Minibinder design review: a DUF1934 domain-containing protein

The target was a DUF1934 domain-containing protein from Alicyclobacillaceae.

Target sequence: MCATVTDAKRVPLRWERREFTDSGTVQHNVDCVEAATWTVKQGRHYLRYEEAEGGTFTTLCLDRQELTLVRHGEVTWNCAFRPGHETASTMHAHGLVFGVRVQTKSFEAEFNQEGGRLALSYRLWLNADSEEVQQEVLVIVMFGNFVNQST

Starting binder sequence: MSKEEILKLAEEIAENPDNPARLMKMKKIIDALKELAKEKGNDPELLEIIRKARRILAENLMLYTQGPESFYKGKDAEGFKKLVEKFFEVYN

This is the structural model for those sequences.
């Protein structure tokens, strides 16, 4: 069976995040990327882009079952989001190294030939110097033709 | 680190609350306060102040799990400085 690699496309990409603390504080953030590089290999979608303020390069590798986030630069953090699982990772930022744990609570992905959408929720714990903080996060990632449909 | 050096770093954090350099400054201060608390037999009040300072650092690091628009929305830099000041009020 031959692996199939399609030519890269440049597509818009949008991250929407809602972050919740124990106090109930909600923060809503939206990141927009004009042209992410999108390729499909063996049913997996790869989206690569520089984050909006520069200094960090991101690759998303996703399908209907999981997301792997690879960030390198100002922030270096490789994290997998697998529904029903807890994953551990290490974050590097500005000379500091910290442990991160993620429990993925929901994961819904939809793809077509012109784009895709991922709805993801998770709880995240960050451990810094034996002090642990947490937040709950809802994320919607859209790329390609889904970017304009979600508004 | 001396008391004066620690307080100067805390002031720099409060004056530049969104600067990424705040992260390492917070870490250095926390490490220095831990050593000072050991000299006082790890007084529980001093340790609780340090724990609160570590929590502020962790909350600032949490921003780096988010998008880049969050990196420069520093959290509670003035509160961190006040904890350092409180530490020395108790320490003395």
């Amino acid at each position: 069976m031959c692996a199939t690699v399609t030519d890269a496309k440049r597509v818009p990409l949008r991250w929407e995040r809602r972050e919740f603390t124990d106090s109930g504080t909600v923060q809503h953030n939206v990141d927009c990327v004009e042209a992410a590089t999108w390729t499909v290999k063996q049913g997996r979608h790869y989206l690569r882009y520089e984050e909006a303020e520069g200094g960090t390069f991101t690759t998303l590798c996703l399908d209907r079952q999981e997301l792997t986030l690879v960030r390198h630069g100002e922030v270096t953090w490789n994290c997998a989001f697998r529904p029903g699982h807890e994953t551990a990772s290490t974050m590097h930022a500005h000379g500091l190294v910290f442990g991160v744990r993620v429990q993925t609570k929901s994961f819904e992905a939809e793809f077509n030939q012109e784009g895709g959408r991922l709805a993801l929720s998770y709880r995240l714990w960050l451990n810094a110097d034996s002090e642990e903080v947490q937040q709950e996060v809802l994320v919607i990632v859209m790329f390609g033709n889904f970017v304009n449909q979600s508004t | 680190m001396s008391k004066e050096e620690i307080l100067k770093l805390a002031e720099e954090i409060a004056e530049n609350p969104d600067n990424p350099a705040r992260l390492m400054k917070m870490k250095k201060i926390i490490d220095a306060l831990k050593e000072l608390a050991k000299e006082k037999g790890n007084d529980p009040e001093l340790l609780e102040i340090i724990r609160k300072a570590r929590r502020i650092l962790a909350e600032n690091l949490m921003l780096y799990t988010q998008g880049p628009e969050s990196f420069y929305k520093g959290k509670d830099a003035e509160g961190f400085k006040k904890l350092v000041e409180k530490f020395f009020e108790v320490y003395n």

All structures and binding outcomes here were computer predictions based on a modelled interface, not measurements.

Trial 1. Met62Ile/Thr65Met changed binder helix 3, where Met62 lay against target Leu124, Leu126 and Val133 to Gln135, and Thr65 against target Trp77, Met91 and Leu124. The pair scored below the starting design, which remained the incumbent. Ile62 lost target Gln134, and Met65 traded target Leu124 for Val100. Both replacements were hydrophobic, so shape was the likelier problem.

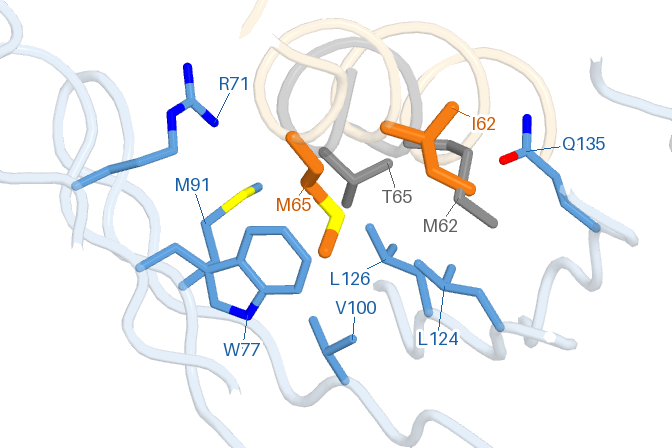
Met62Ile/Thr65Met near target Trp77, Met91, Leu124 and Leu126, with old side chains gray, new ones orange and target residues blue. Throughout, dashed lines are the polar contacts of just the one model drawn; the description keeps to bonds found in a majority of the models.

Trial 2. Met24Asp/Ile30Phe/Ala58Val spanned helices 2 and 3. Binder Met24 had covered target Gly95 and Leu96, Ile30 had grazed target Asp129, and Ala58 had rested on target Val133. The variant scored far below the incumbent. Asp24 only brushed target His94, while the other two kept their partners. Swapping a hydrophobic contact for a charge, or crowding position 58, could explain the drop.

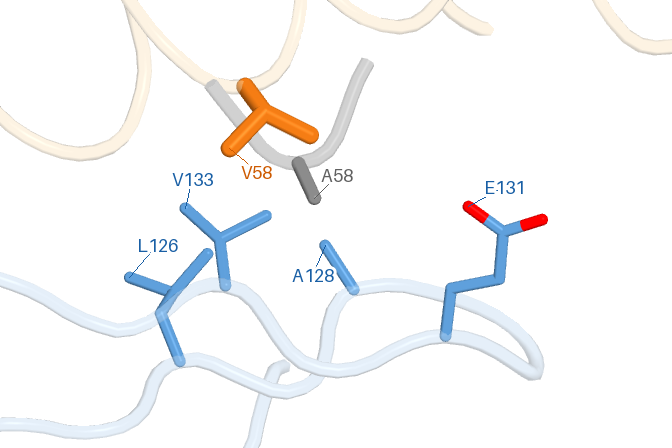
Ala58Val with target Leu126, Ala128, Glu131 and Val133.

Trial 3. Gln66Asn/Gly67Pro/Ser70Lys altered the loop after helix 3. The backbone of binder Gln66 had hydrogen-bonded to target Arg71, Gly67 had made only glancing contacts, and Ser70 had no steady partner. The set was predicted to be helpful and became the incumbent. Asn66 hydrogen-bonded to target Trp15 and touched target Arg17, Pro67 leaned on target Arg71, and Lys70 skimmed target Val30. Proline may have stiffened the loop, though no replacement was tested alone.

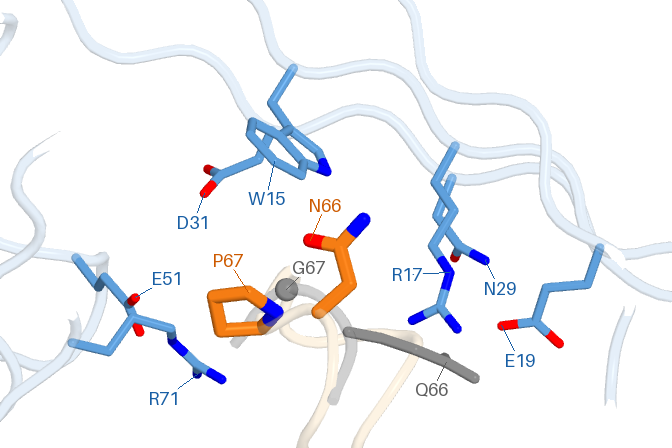
Gln66Asn/Gly67Pro with target Trp15, Arg17 and Arg71.

Trial 4. Asn66His replaced the loop residue that met target Trp15 and Arg17. It was predicted to be harmless, but was not kept. His66 still touched target Arg17 and moved its hydrogen bond to target Gln135, apparently an even exchange.

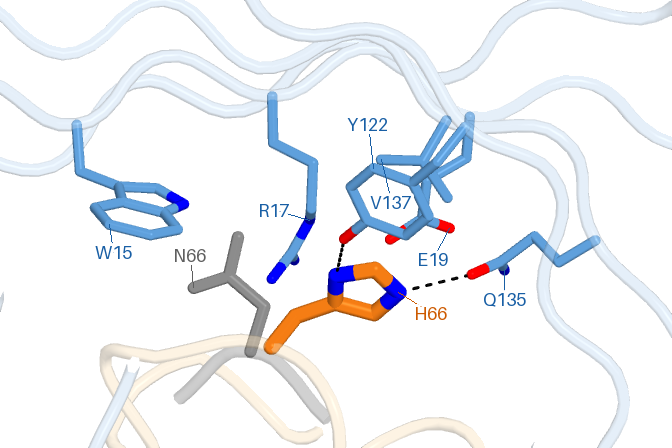
Asn66His with target Trp15, Arg17 and Gln135.

Trial 5. Asp31Tyr/Arg51Pro/Met62Ala replaced a helix 2 acid near target Asp129 and, in helix 3, a salt-bridge partner of target Glu131 and the methionine spanning target Leu124 and Val133. The result scored below the incumbent. Tyr31 found no stable partner, and Pro51 and Ala62 hardly reached the target. Lost hydrophobic packing and a proline within a helix were both plausible costs.

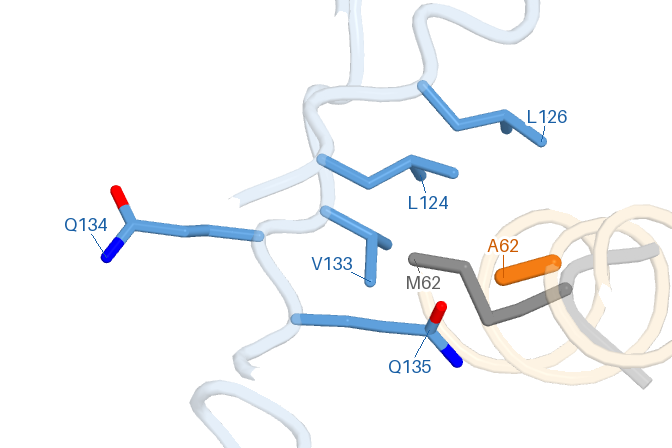
Met62Ala with target Leu124, Leu126, Val133 and Gln135.

Trial 6. Arg55Gln/Tyr64Arg/Thr65His changed helix 3. Binder Arg55 had formed a salt bridge with target Glu131, Tyr64 had lain against target Val75 and His94, and Thr65 against target Trp77, Met91 and Leu124. The combination was predicted to be very harmful. The binder could not be placed reliably, leaving no new contacts to interpret. Putting arginine and histidine against largely nonpolar surface may have contributed.

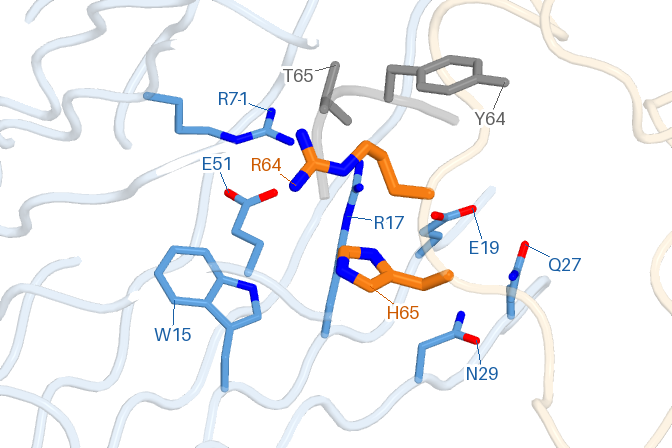
Tyr64Arg/Thr65His laid onto the incumbent's pose, with target Trp15, Arg17, Glu51 and Arg71.

Trial 7. Leu61Met/Asn66Leu changed a helix 3 residue touching target Leu96, Phe98 and Leu126, and the loop residue hydrogen-bonded to target Trp15. It scored below the incumbent. Met61 added target Met91 and Ala93, while Leu66 kept its neighbors but lost the hydrogen bond. Losing polarity at position 66 was one possible cause, and methionine's flexibility another.

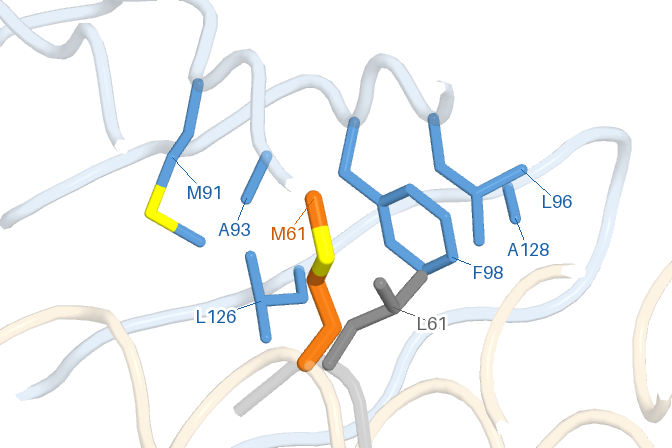
Leu61Met with target Met91, Ala93, Leu96, Phe98 and Leu126.

Trial 8. Arg54Lys/Pro68Thr involved helix 3 and the loop. Binder Arg54 had hydrogen-bonded to the backbone of target Asp129 and lain along target Glu131, while Pro68 had touched target Asp31. The pair scored above the incumbent and took its place. Lys54 preserved the arginine's contacts, Thr68 added target Trp15, and binder Arg55 gained a hydrogen bond to the backbone of target Glu132. Either site may have settled into a better fit.

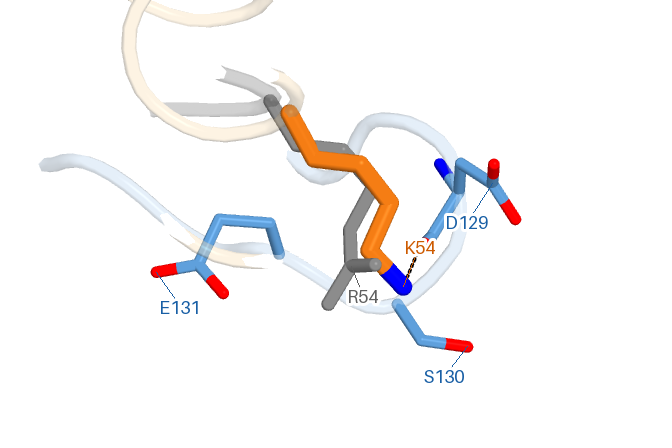
Arg54Lys with target Asp129, Ser130 and Glu131.

Trial 9. Tyr64Phe removed the hydroxyl from a helix 3 ring touching target Val75, Ala93 and His94. This single replacement was predicted to be harmful. Phe64 kept its backbone hydrogen bond to target Arg71, but of the ring's partners only target His94 remained. The hydroxyl probably helped fill the site or seat the ring.

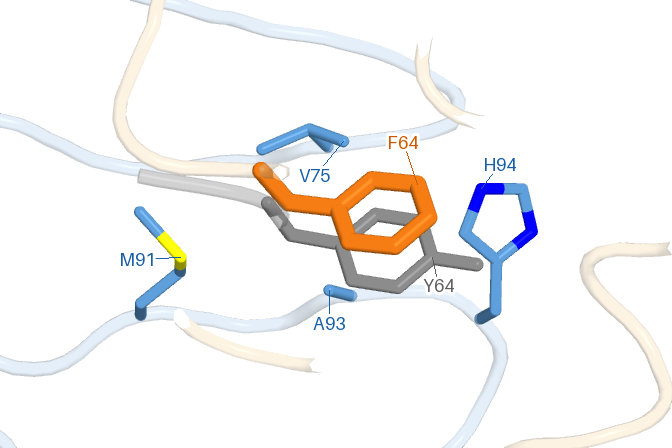
Tyr64Phe with target Val75, Met91, Ala93 and His94.

Trial 10. Leu23Phe/Arg51Thr/Ala58Lys changed residues in helices 2 and 3 that met target His94, Glu131 and Val133, respectively. The variant scored far below the incumbent. Phe23 added target Leu96 and Lys58 hydrogen-bonded to the backbone of target Glu131, but Thr51 could not keep the salt bridge. Binder Lys34 and Lys54 also lost their bonds to target Asp129. A long side chain at position 58 may have disturbed the fit around that target loop.

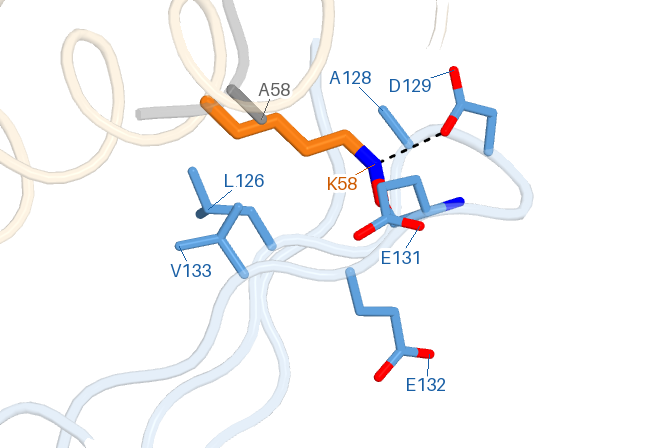
Ala58Lys with target Asp129, Glu131 and Val133.

Trial 11. Asp31Asn/Thr65Phe neutralized the binder acid near target Asp129 and enlarged the residue facing target Trp77, Met91 and Leu124. The pair was predicted to be harmful. Asn31 had no lasting contact, whereas Phe65 also reached target Phe98, Val100 and Leu126. Binder Arg55 and Tyr64 lost contacts, suggesting that the bulky ring shifted helix 3.

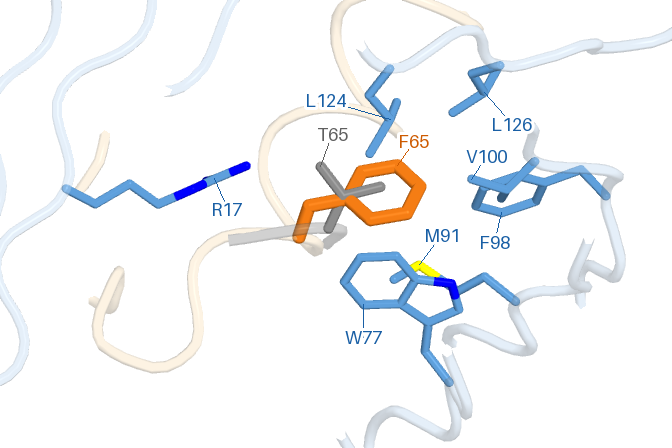
Thr65Phe with target Trp77, Met91, Phe98, Val100 and Leu124.

Trial 12. Leu61Phe enlarged the helix 3 residue resting on target Leu96, Phe98 and Leu126. It scored about level with the incumbent and was not adopted. The ring added target Met91 and Ala93, so this patch seemed to accept a larger hydrophobic group without rewarding it.

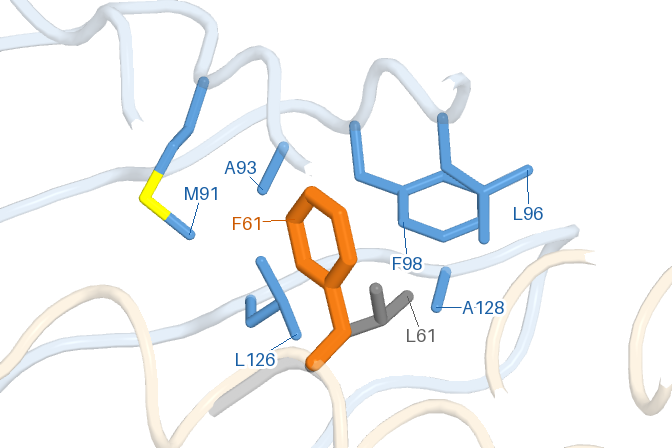
Leu61Phe with target Met91, Ala93, Leu96, Phe98 and Leu126.

Trial 13. Arg51Gln/Leu57Gln/Ala58Gly changed helix 3 residues that had, in turn, paired with target Glu131, grazed target Leu96 and rested on target Val133. Together they scored below the incumbent. Gln51 made a hydrogen bond in place of the salt bridge, Gln57 had no steady partner, and Gly58 made only faint contact. Binder Lys34 and Lys54 let go of target Asp129. Weaker charge pairing and glycine's tendency to loosen helices were both credible causes.

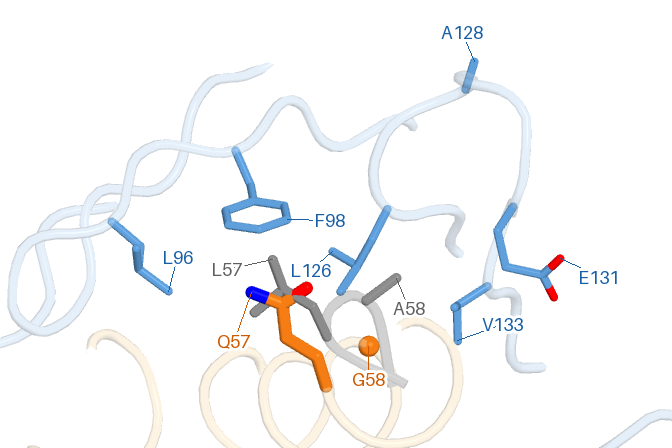
Leu57Gln/Ala58Gly with target Leu96, Phe98, Leu126 and Val133.

Trial 14. Ile30Lys put a positive charge on helix 2, where isoleucine had just reached target Asp129. Predicted to be harmless, it left the incumbent in place. Lys30 formed a salt bridge with that aspartate, perhaps adding little because binder Lys34 already supplied one.

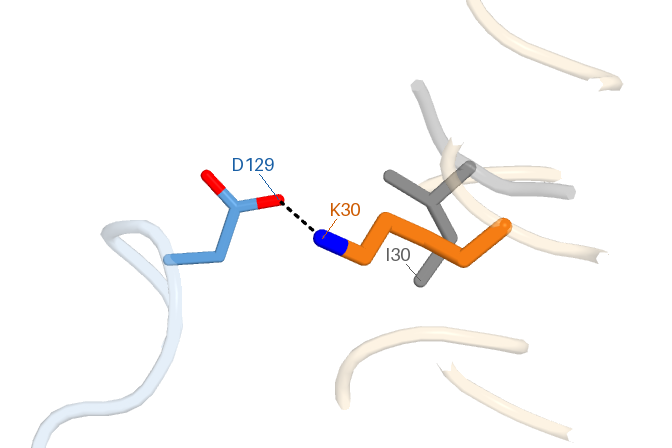
Ile30Lys with target Asp129.

Trial 15. Lys75Asn changed a binder loop residue with no regular target partner. It scored about the same as the incumbent and was not carried forward. Asn75 also stayed clear of the target, which probably explained the indifference.

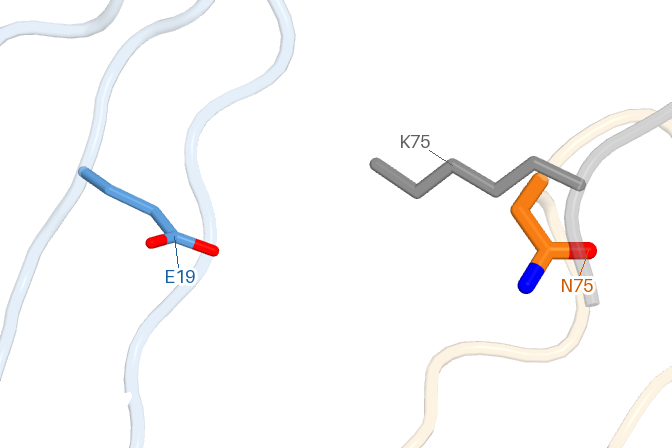
Lys75Asn with target Glu19.

Trial 16. Ile30Glu/Tyr64Arg replaced the isoleucine near target Asp129 and the ring against target Val75, Ala93 and His94. The variant scored below the incumbent. Arg64 gained a salt bridge to target Glu53 and a hydrogen bond to target His94, but sat near target Arg71, while Glu30 sat near target Asp129. Like-charge repulsion or loss of the ring may have outweighed the new bonds.

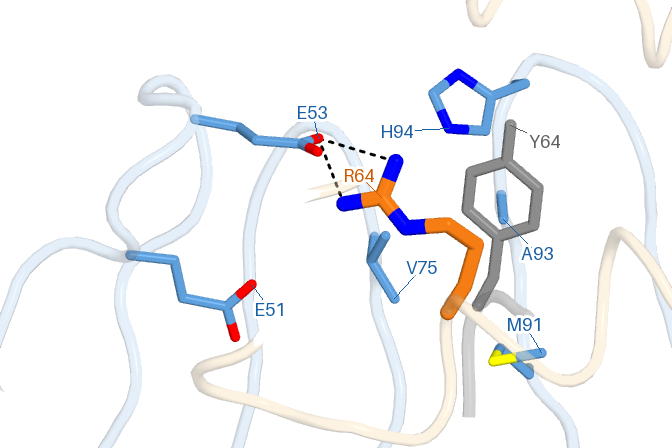
Tyr64Arg with target Glu53, Val75, Ala93 and His94.

Trial 17. Asn60Glu changed a helix 3 residue with no consistent target contact. It was predicted to be helpful and became the incumbent. Glu60 had no steady partner either, so its own contacts did not explain the gain. Binder Leu57 now settled on target Leu96, and binder Pro67 touched target Leu69 and hydrogen-bonded through its backbone to target Tyr49. Glutamate suits helices better than asparagine and may have steadied this one.

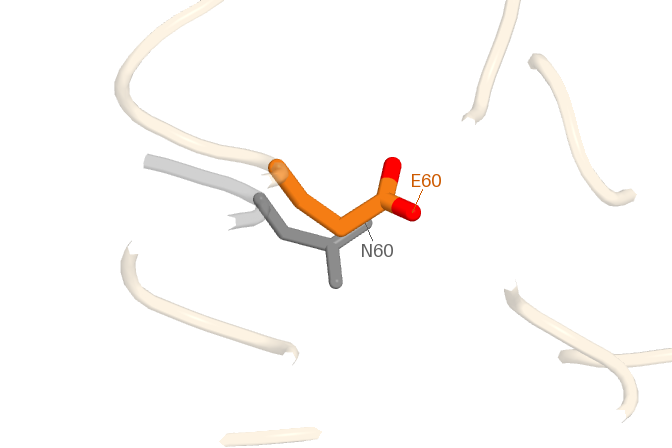
Asn60Glu, with no target residue near enough to draw.

Trial 18. Leu23Tyr/Lys54Ser changed the helix 2 leucine on target His94 and the helix 3 lysine that lay along target Asp129 and Glu131, bonding to the former's backbone. The pair was predicted to be strongly harmful. Tyr23 still touched target His94, and Ser54 hydrogen-bonded to target Asp129 but lost the backbone bond and the packing. Serine was probably too short, although the larger ring at position 23 could also have mattered.

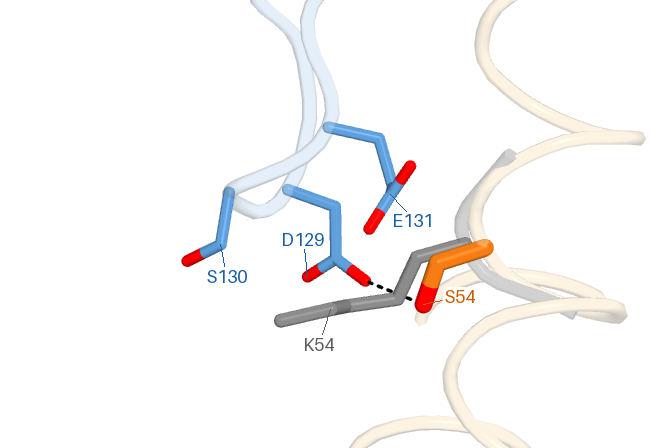
Lys54Ser with target Asp129, Ser130 and Glu131.

The best design was the incumbent from trial 17, carrying Arg54Lys/Asn60Glu/Gln66Asn/Gly67Pro/Pro68Thr/Ser70Lys. It scored far above the starting design, and its interface was predicted with confidence.

Final binder sequence: MSKEEILKLAEEIAENPDNPARLMKMKKIIDALKELAKEKGNDPELLEIIRKAKRILAEELMLYTNPTEKFYKGKDAEGFKKLVEKFFEVYN

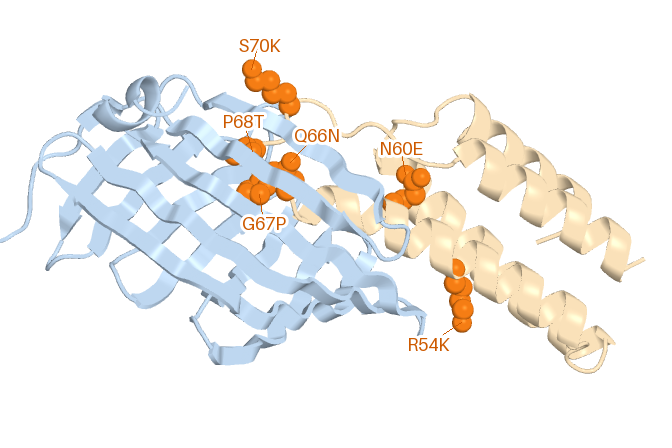
The final complex, with the target pale blue, the binder pale orange and side chains that differ from the start as orange spheres.

The predictions favored a binder whose helix 3 fitted the target's hydrophobic strands without crowding them. That meant leucine or phenylalanine at 61 against target Leu96 and Phe98, methionine at 62 across target Leu124, Leu126 and Val133, and tyrosine at 64 by target Val75 and His94, where even phenylalanine fell short. Small residues, alanine at 58 and threonine at 65, completed this face, flanked by binder Leu23 and Met24. Every variant that altered 23, 24, 58, 62 or 65 scored lower, though always with other replacements present.

Around target Asp129 and Glu131, the predictions favored long, positive side chains at binder positions 34, 51, 54 and 55, while another at 30 added nothing. They also favored glutamate at 60 and, on evidence mostly from grouped replacements, a loop with asparagine or histidine at 66, proline at 67 and threonine at 68. They argued against bulk at 58 or 65, proline or glycine within helix 3, an acid at 24, and new charges beside like charges on the target. Extra contacts alone were a poor guide to better predicted binding.